# Changing a minibinder against ribonuclease VapC

The target is ribonuclease VapC from Alphaproteobacteria.

Target sequence: MGSPALSLRLAGPALFDSNILIDFLSRRQEAEELILHAPGRLISVITTIEILAGTPEAAWPRARQVLSAFEELPLDDAVRDEAARIRRATRLKLPDAIILATARIHRLPLVTRNIRDFPEGSDGVILPYTLT

Starting binder sequence: GITREQKIDVLLNIRGALNKLHKIIKGEITPELWVKIQQEVTAEAAEKLFKKVEKGELNEKVFKKIVYKVAKKIMKKNGFKKTESLEKFKKVLN

Backbone model:
Amino acid sequence: MGSPALSLRLAGPALFDSNILIDFLSRRQEAEELILHAPGRLISVITTIEILAGTPEAAWPRARQVLSAFEELPLDDAVRDEAARIRRATRLKLPDAIILATARIHRLPLVTRNIRDFPEGSDGVILPYTLT
Amino acid sequence: GITREQKIDVLLNIRGALNKLHKIIKGEITPELWVKIQQEVTAEAAEKLFKKVEKGELNEKVFKKIVYKVAKKIMKKNGFKKTESLEKFKKVLN
């Protein structure tokens, strides 16, 4: 896969935020290298919904192919309760609270370009690259 | 030669197939062993599949055959001996 672009290599499985998958679908090499070399690729069901909702149905075959490379984690009882705690304690919008809760319950780092949206002290939130 | 887009397509499809395998064996394998197996299968399957693309010989049947064969070999090499799970994987691929 020897891309000439430098990119972060993740040490283990990670939960990916929607903006990283959007970058992949837009053919950003940074996202391609990150995702294709990840030891484990997980997403929230919220991310699946956001990707499909933001993609014309004519392009769903490609979006579903990309999504198939990720393991989708459900909004189960544990994630639901943790998302409620995060929502109460922070200013995060509900989708982001669910995504952060999913990462916490599954002990995964959260990979996102929107690091500023998460509260101070949100350990395990990784900014993998910037788009210039 | 093989284009960047062709490589990405192959890798996405391998990862999708391995996610199906993971669902079948999740309760029978440690997460650490799974990471190792998935990386090894991906590396070997990608190498073989890239060659098929370069020769104009890749299709869905060839893809499924190579992924299954490599997955079976790598899982057995790493001590996973449950043939029933491998047969379920073969059915899901078809």

All structures and binding effects here are computed estimates that would need testing in the laboratory.

## The middle of the binder's first helix

Does p.Leu12Gln/p.Arg15Lys enhance predicted binding over the parent, here the starting design? No, it greatly reduces predicted binding, and no reliable pose emerges. In the parent, binder Leu12 rests against target Phe24, Gln65 and Val66, while binder Arg15 lies against target Arg41 and Ala69 and hydrogen-bonds to the Leu36 backbone. Polar glutamine probably suits the greasy patch poorly, though lysine may share the blame.

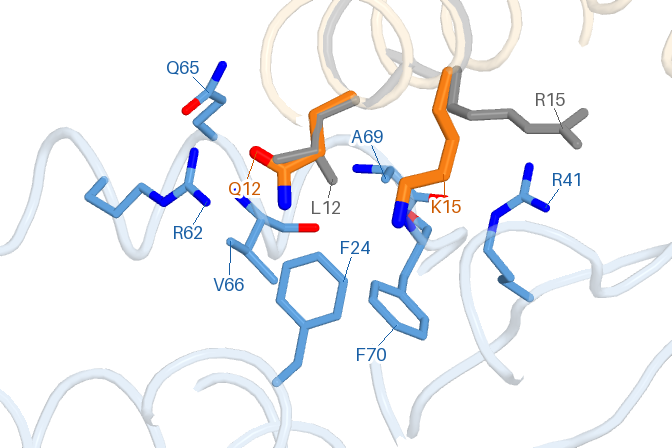
p.Leu12Gln/p.Arg15Lys laid onto the parent's pose near target Phe24, Arg41 and Val66, with old side chains gray, new ones orange and target residues blue. Each close-up shows one of several predicted models, with close polar atoms joined by dashes; only those that persist from model to model count as bonds in the text.

Will the target be held less tightly after p.Leu12Arg/p.Arg15Lys? Yes, far less tightly in the prediction, again with no dependable pose. Arginine brings a charge to the nonpolar spot that leucine fills, which is likely costly. The lysine change is common to both rounds, however, so position 12 cannot be singled out.

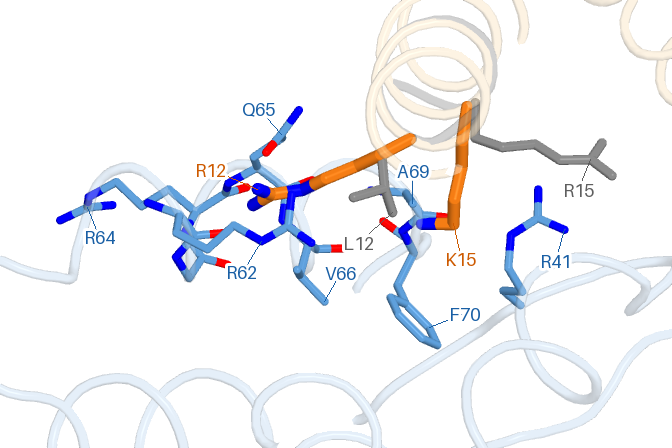
p.Leu12Arg/p.Arg15Lys laid onto the parent's pose near target Arg41, Gln65 and Val66.

Does p.Leu12Val/p.Phe50Tyr help, hurt or make no difference? It is predicted to be about neutral, and the parent stays. Binder Val12 still meets target Phe24 and Gln65 but no longer reaches Val66, so a slightly smaller hydrophobic residue seems tolerable. Binder position 50, in the second helix, makes no lasting contact with the target in either form.

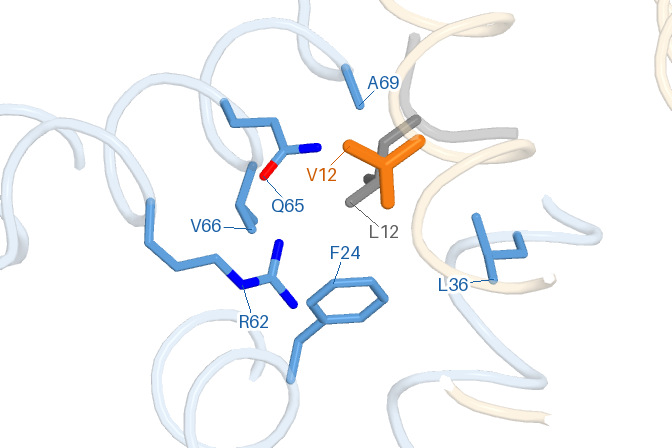
p.Leu12Val beside target Phe24, Gln65 and Val66.

## Polar contacts and the second helix

Would one expect p.Asn13Asp/p.Val35Ile to bind less well than the parent? No, better binding is expected, and this becomes the new parent. Binder Asp13 keeps the hydrogen bond that asparagine makes to target Gln65. In the second helix, binder Val35 only grazes target Pro13 and Pro39, whereas the larger isoleucine settles against Pro13. Either the fuller packing or a carboxylate's strength as a hydrogen-bond acceptor could account for the gain.

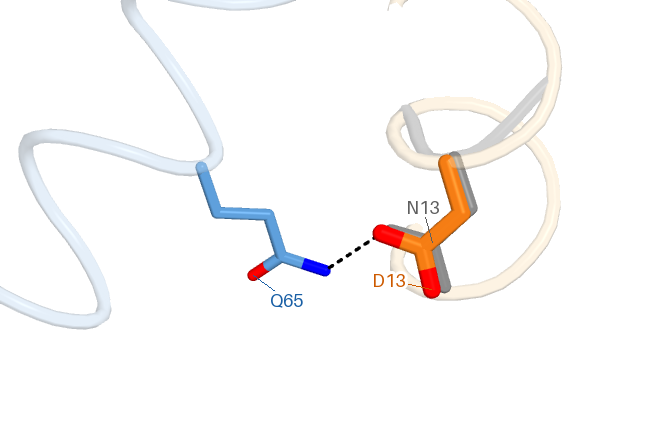
p.Asn13Asp beside target Gln65.

Could you tell me whether p.Arg4Tyr/p.Asn19Ile improves predicted affinity? No, predicted affinity drops sharply, and the binder finds no convincing placement. In the parent, binder Arg4 touches target Gln29 and forms salt bridges with Glu32 and Glu33. Binder Asn19 hydrogen-bonds to the target backbone at Ser68, Ala69 and Phe70. Tyrosine lacks the charge and isoleucine lacks a polar group, so both ends of this stretch probably lose their hold.

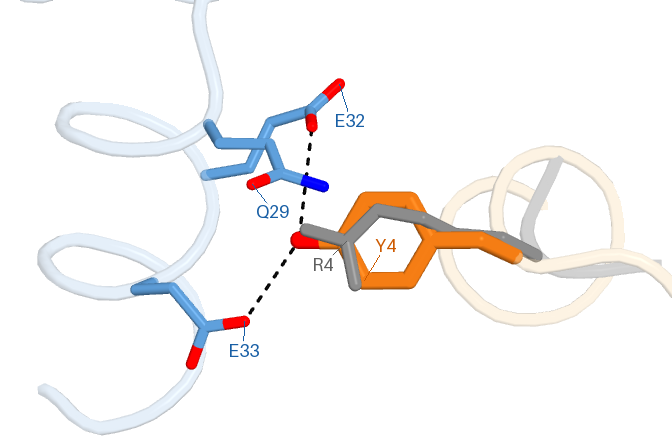
p.Arg4Tyr with target Gln29, Glu32 and Glu33.

Does p.Asp13His/p.Gln39Val enhance binding? No, computed binding is much reduced, and the pose is uncertain. A bulky histidine ring may fail to reproduce binder Asp13's hydrogen bond to target Gln65. Binder Gln39 only brushes target Pro39, but valine is less comfortable in a helix and might disturb the binder itself.

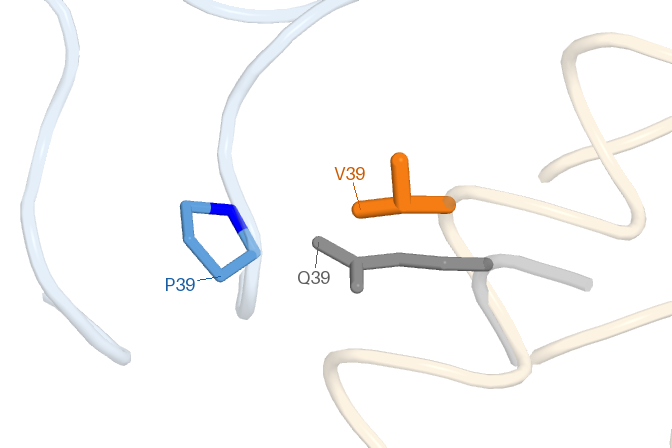
p.Gln39Val near target Pro39.

Will the target be bound less tightly after p.Asn19Gln/p.Lys26Glu? Yes, much less tightly, as modelled. Binder Gln19 leans on target Phe70 and Glu71 without asparagine's backbone hydrogen bonds, suggesting that the amide needs the shorter reach. In a binder loop, Glu26 puts a negative charge near target Glu71, which lysine only skims. Binder Ile8, Asp9 and His22 also lose their respective contacts with target Phe24, Gln65 and Glu71.

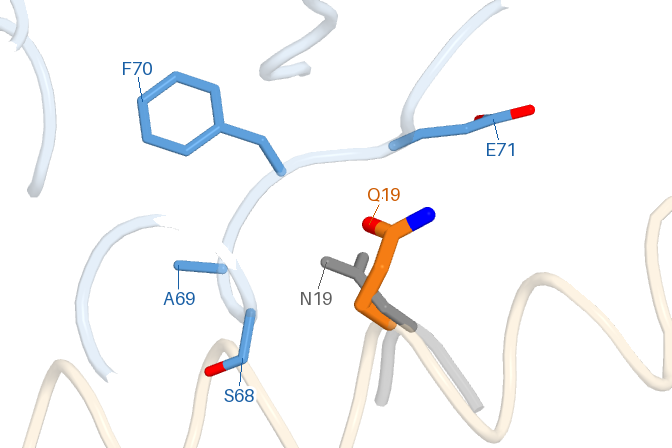
p.Asn19Gln beside target Ser68, Ala69, Phe70 and Glu71.

How does p.Leu12Ala/p.Asp13Asn rate: helpful, harmful or neutral? Very harmful, by prediction. The binder shifts, taking Ala12 from leucine's place over to target Ser68 and Ala69, while binder Asn13 scarcely reaches target Gln65 and binder Arg4 loses its salt bridge to target Glu33. Asparagine hydrogen-bonds to Gln65 in the starting design, so the likelier cause of the slip is an alanine too small to hold the helix in place.

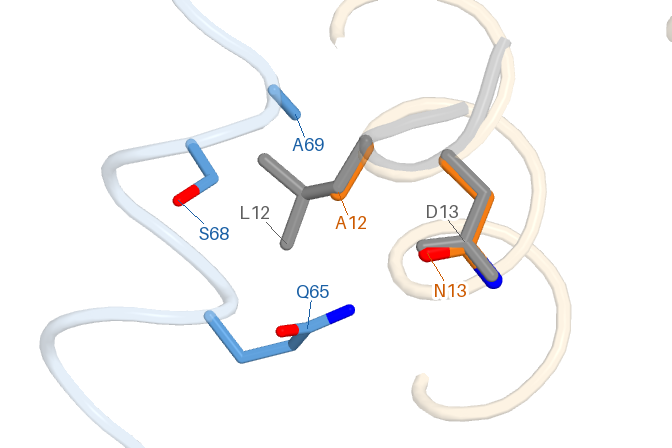
p.Leu12Ala/p.Asp13Asn near target Gln65, Ser68 and Ala69, with the old binder laid onto the new pose.

Is p.Asp9Gln/p.Asp13Asn expected to bind less well than the parent? Yes, its predicted binding is far weaker, with no trustworthy pose. In the parent, both binder aspartates hydrogen-bond to target Gln65, in a region that also holds the positive Arg62. Amides can still hydrogen-bond, so the loss of negative charge may be what matters.

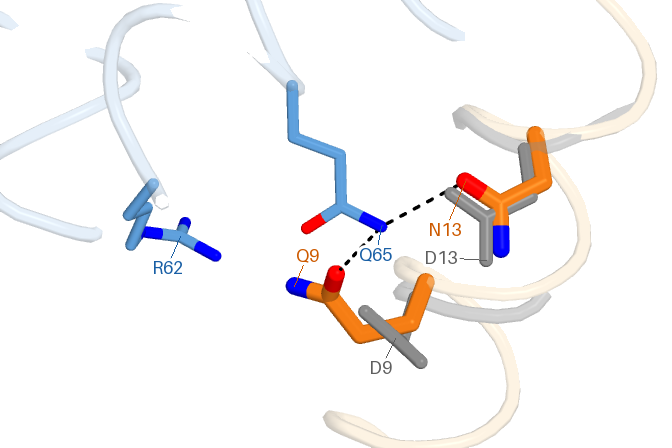
p.Asp9Gln/p.Asp13Asn near target Arg62 and Gln65.

## The surface around target Leu36

Might p.Leu11Phe/p.Arg15Ile improve predicted affinity? Yes, computed affinity improves, and the variant takes over as parent. Binder Phe11 covers target Leu36 as leucine does, but with a broader side chain. Binder Ile15 gives up arginine's hydrogen bond to the Leu36 backbone, yet still lies against target Arg41 and Ala69, now without a positive charge beside Arg41. That relief is a plausible contributor, though the two changes are not separated. Elsewhere, binder Ile35 gains contact with target Pro39, while binder Asp9 and Asn19 lose their hydrogen bonds to target Gln65 and Phe70, respectively.

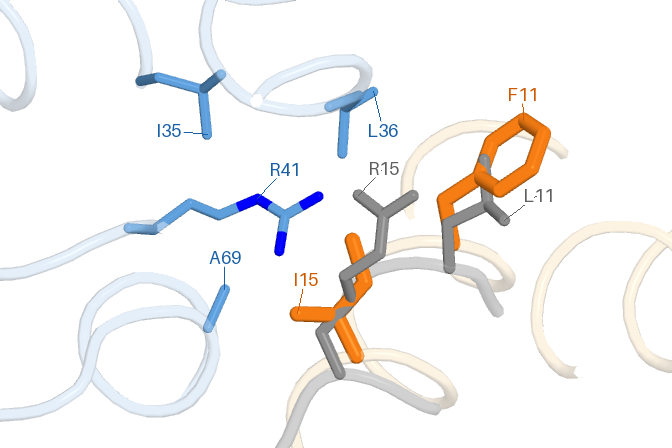
p.Leu11Phe/p.Arg15Ile with target Leu36, Arg41 and Ala69.

Does p.Arg4His/p.His22Tyr strengthen modelled binding? No, it weakens predicted binding. Binder His4 makes a hydrogen bond to target Glu32 in place of arginine's salt bridges to Glu32 and Glu33, probably a poor trade for a short, mostly uncharged side chain. Binder Tyr22 hardly meets target Glu71, where histidine both packs and hydrogen-bonds. Binder Ile8 also parts from target Leu36.

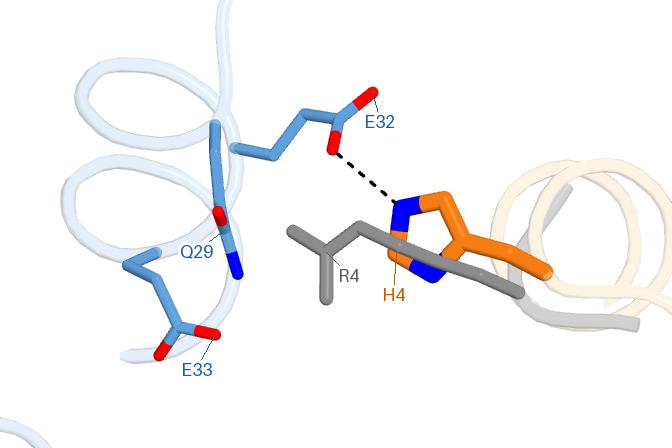
p.Arg4His beside target Gln29, Glu32 and Glu33.

Will the binder's grip loosen after p.Ile8Met/p.Ile35Val? Yes, it is predicted to bind less tightly. Binder Met8 retains isoleucine's contacts with target Phe24 and Glu32 but not Leu36. Binder Val35 keeps target Pro39 and lets go of Pro13. Each change removes some nonpolar packing, so either could be responsible.

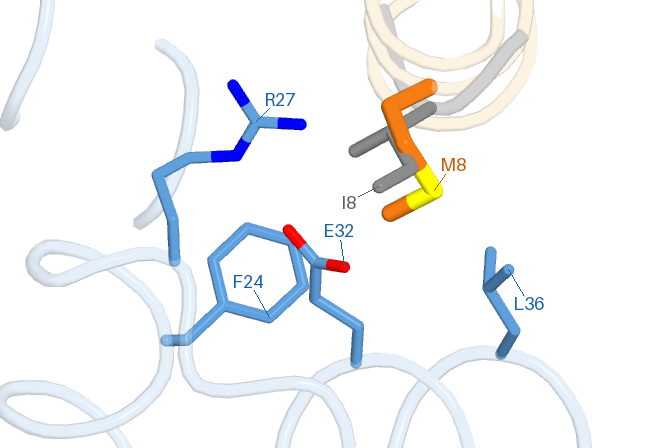
p.Ile8Met among target Phe24, Glu32 and Leu36.

Is p.Ile8Ala/p.Leu12Tyr a help, a hindrance or neutral? It is a large hindrance to modelled binding. The binder adopts a different pose, with Ala8 against target Pro13 and Tyr12 against target Arg107, Leu108 and Pro109. Both positions abandon target Phe24. Shrinking one side chain while enlarging its neighbor on the next helical turn presumably spoils the fit to the original site.

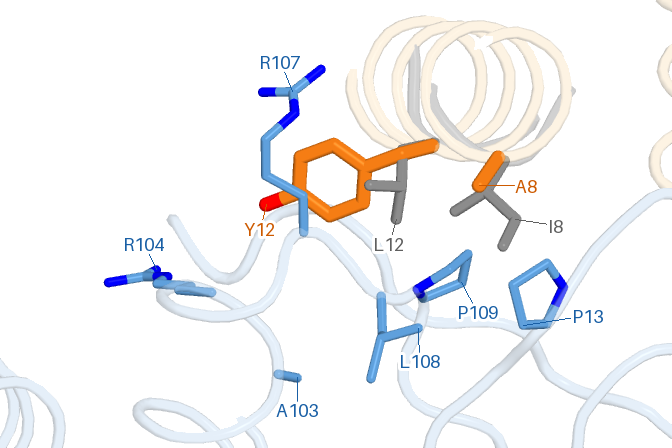
p.Ile8Ala/p.Leu12Tyr near target Pro13, Arg107, Leu108 and Pro109, with the old binder laid onto the new pose.

Should p.Phe11Tyr/p.Leu12Lys be expected to bind less well than the parent? Yes, the expected binding is much weaker, and no pose can be assigned with confidence. The binder gains a hydroxyl on the ring facing target Leu36 and a charge at the position facing target Phe24 and Val66. Burying either would cost favorable interactions with water, and the result echoes the earlier polar changes at position 12.

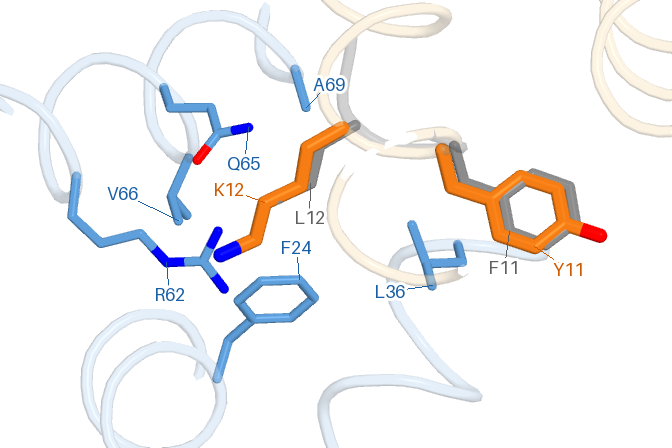
p.Phe11Tyr/p.Leu12Lys laid onto the parent's pose near target Phe24, Leu36 and Val66.

Can you say whether p.Ile15Phe/p.Gln38Lys raises computed affinity? Yes, predicted affinity rises, and both changes pass into the new parent. Binder Phe15 keeps target Arg41 and Ala69 and also reaches Leu36. In the second helix, binder Lys38 preserves glutamine's hydrogen bond to the target Pro39 backbone but swaps the one to Arg41 for a meeting of like charges. The ring therefore looks the likelier source of the gain, though neither change is tested alone. Binder Asn19 regains its bond to the target Phe70 backbone, while binder Arg4, Ile8 and Ile35 lose touch with target Gln29, Leu36 and Pro39, respectively.

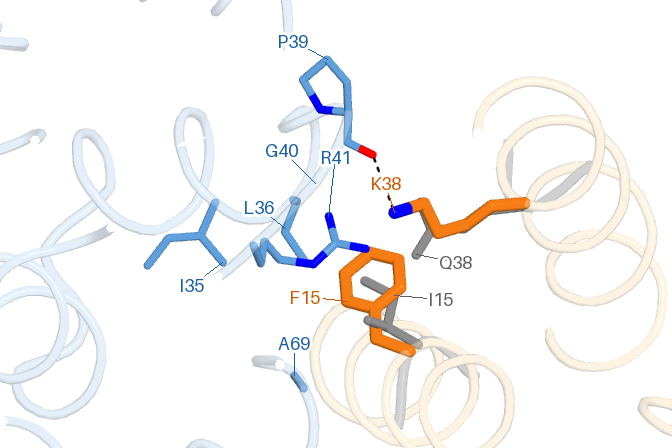
p.Ile15Phe/p.Gln38Lys with target Leu36, Pro39, Arg41 and Ala69.

## The start of the binder's first helix

Does p.Arg4His/p.Ile8Leu enhance binding? No, computed binding is reduced. Binder Leu8 keeps target Phe24 and Glu32 and adds Leu36, but binder His4 again offers only a hydrogen bond to target Glu32. The lost salt bridges seem to outweigh any benefit from the added packing.

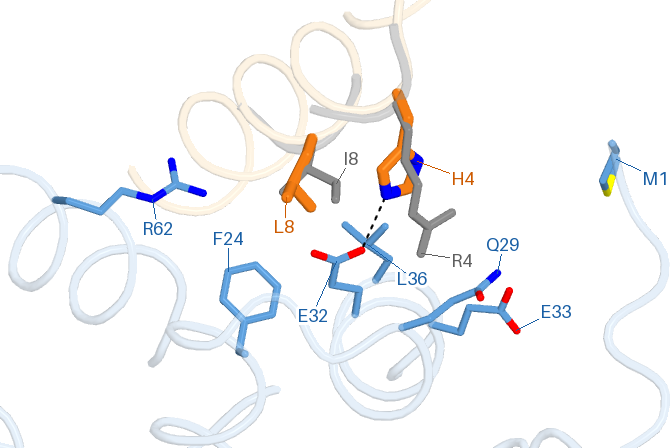
p.Arg4His/p.Ile8Leu beside target Phe24, Glu32, Glu33 and Leu36.

Will the target be bound less tightly after p.Arg4Asn/p.Ile8Asn? Yes, less tightly, according to the prediction. Binder Asn4 makes no persistent contact, leaving target Glu32 and Glu33 without their salt bridges. Binder Asn8 hydrogen-bonds to target Glu32 and touches Leu36, but leaves Phe24. The new hydrogen bond apparently cannot make up for the missing charge and hydrophobic contact.

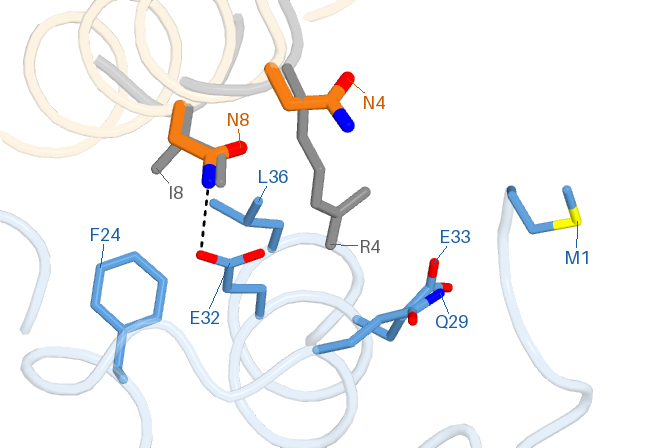
p.Arg4Asn/p.Ile8Asn beside target Phe24, Glu32, Glu33 and Leu36.

## The whole interface

The best design is the last parent, which differs from the start by p.Leu11Phe/p.Asn13Asp/p.Arg15Phe/p.Val35Ile/p.Gln38Lys. It is predicted to bind far better than the starting design, with a confidently modelled interface.

Final binder sequence: GITREQKIDVFLDIFGALNKLHKIIKGEITPELWIKIKQEVTAEAAEKLFKKVEKGELNEKVFKKIVYKVAKKIMKKNGFKKTESLEKFKKVLN

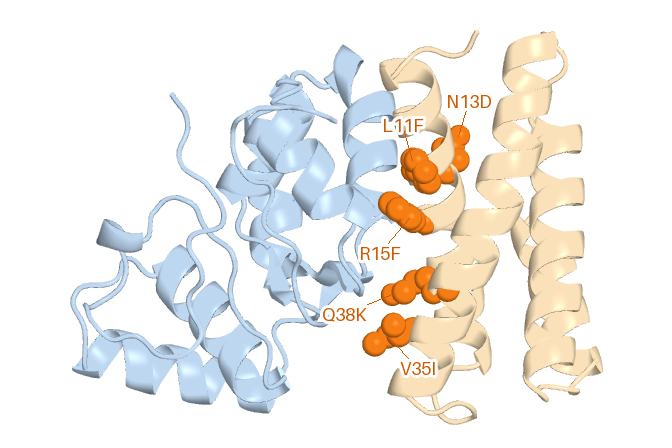
The whole final complex, with the target pale blue, the binder pale orange and side chains that differ from the start as orange spheres.

What does this target want from a binder? The predictions favor a hydrophobic stripe along the binder's first helix: Ile8 and Leu12 over target Phe24, with Phe11 and Phe15 over target Leu36. Position 12 appears to need a medium-sized aliphatic side chain, leucine or valine. Position 15, beside target Arg41, does best in designs where it is large and nonpolar.

Around that stripe, the predictions favor complementary polar groups. Binder Arg4 pairs with target Glu32 and Glu33, binder Glu5 with target Arg27, and binder Asp9 with target Arg62. Binder Asp13 hydrogen-bonds to target Gln65, the short amide of binder Asn19 to the target backbone from Ser68 to Phe70, and binder His22 to target Glu71. From the binder's second helix, Ile35 rests on target Pro13 and Lys38 bonds to the target Pro39 backbone, although the lysine's own benefit is unproven.

The predictions argue against polar, charged, tiny or bulky aromatic residues at binder position 12, replacing Arg4 or Asn19, removing the negative charges at positions 9 and 13, and placing an acid near target Glu71. Because the changes come in pairs, these preferences for individual positions remain inferences.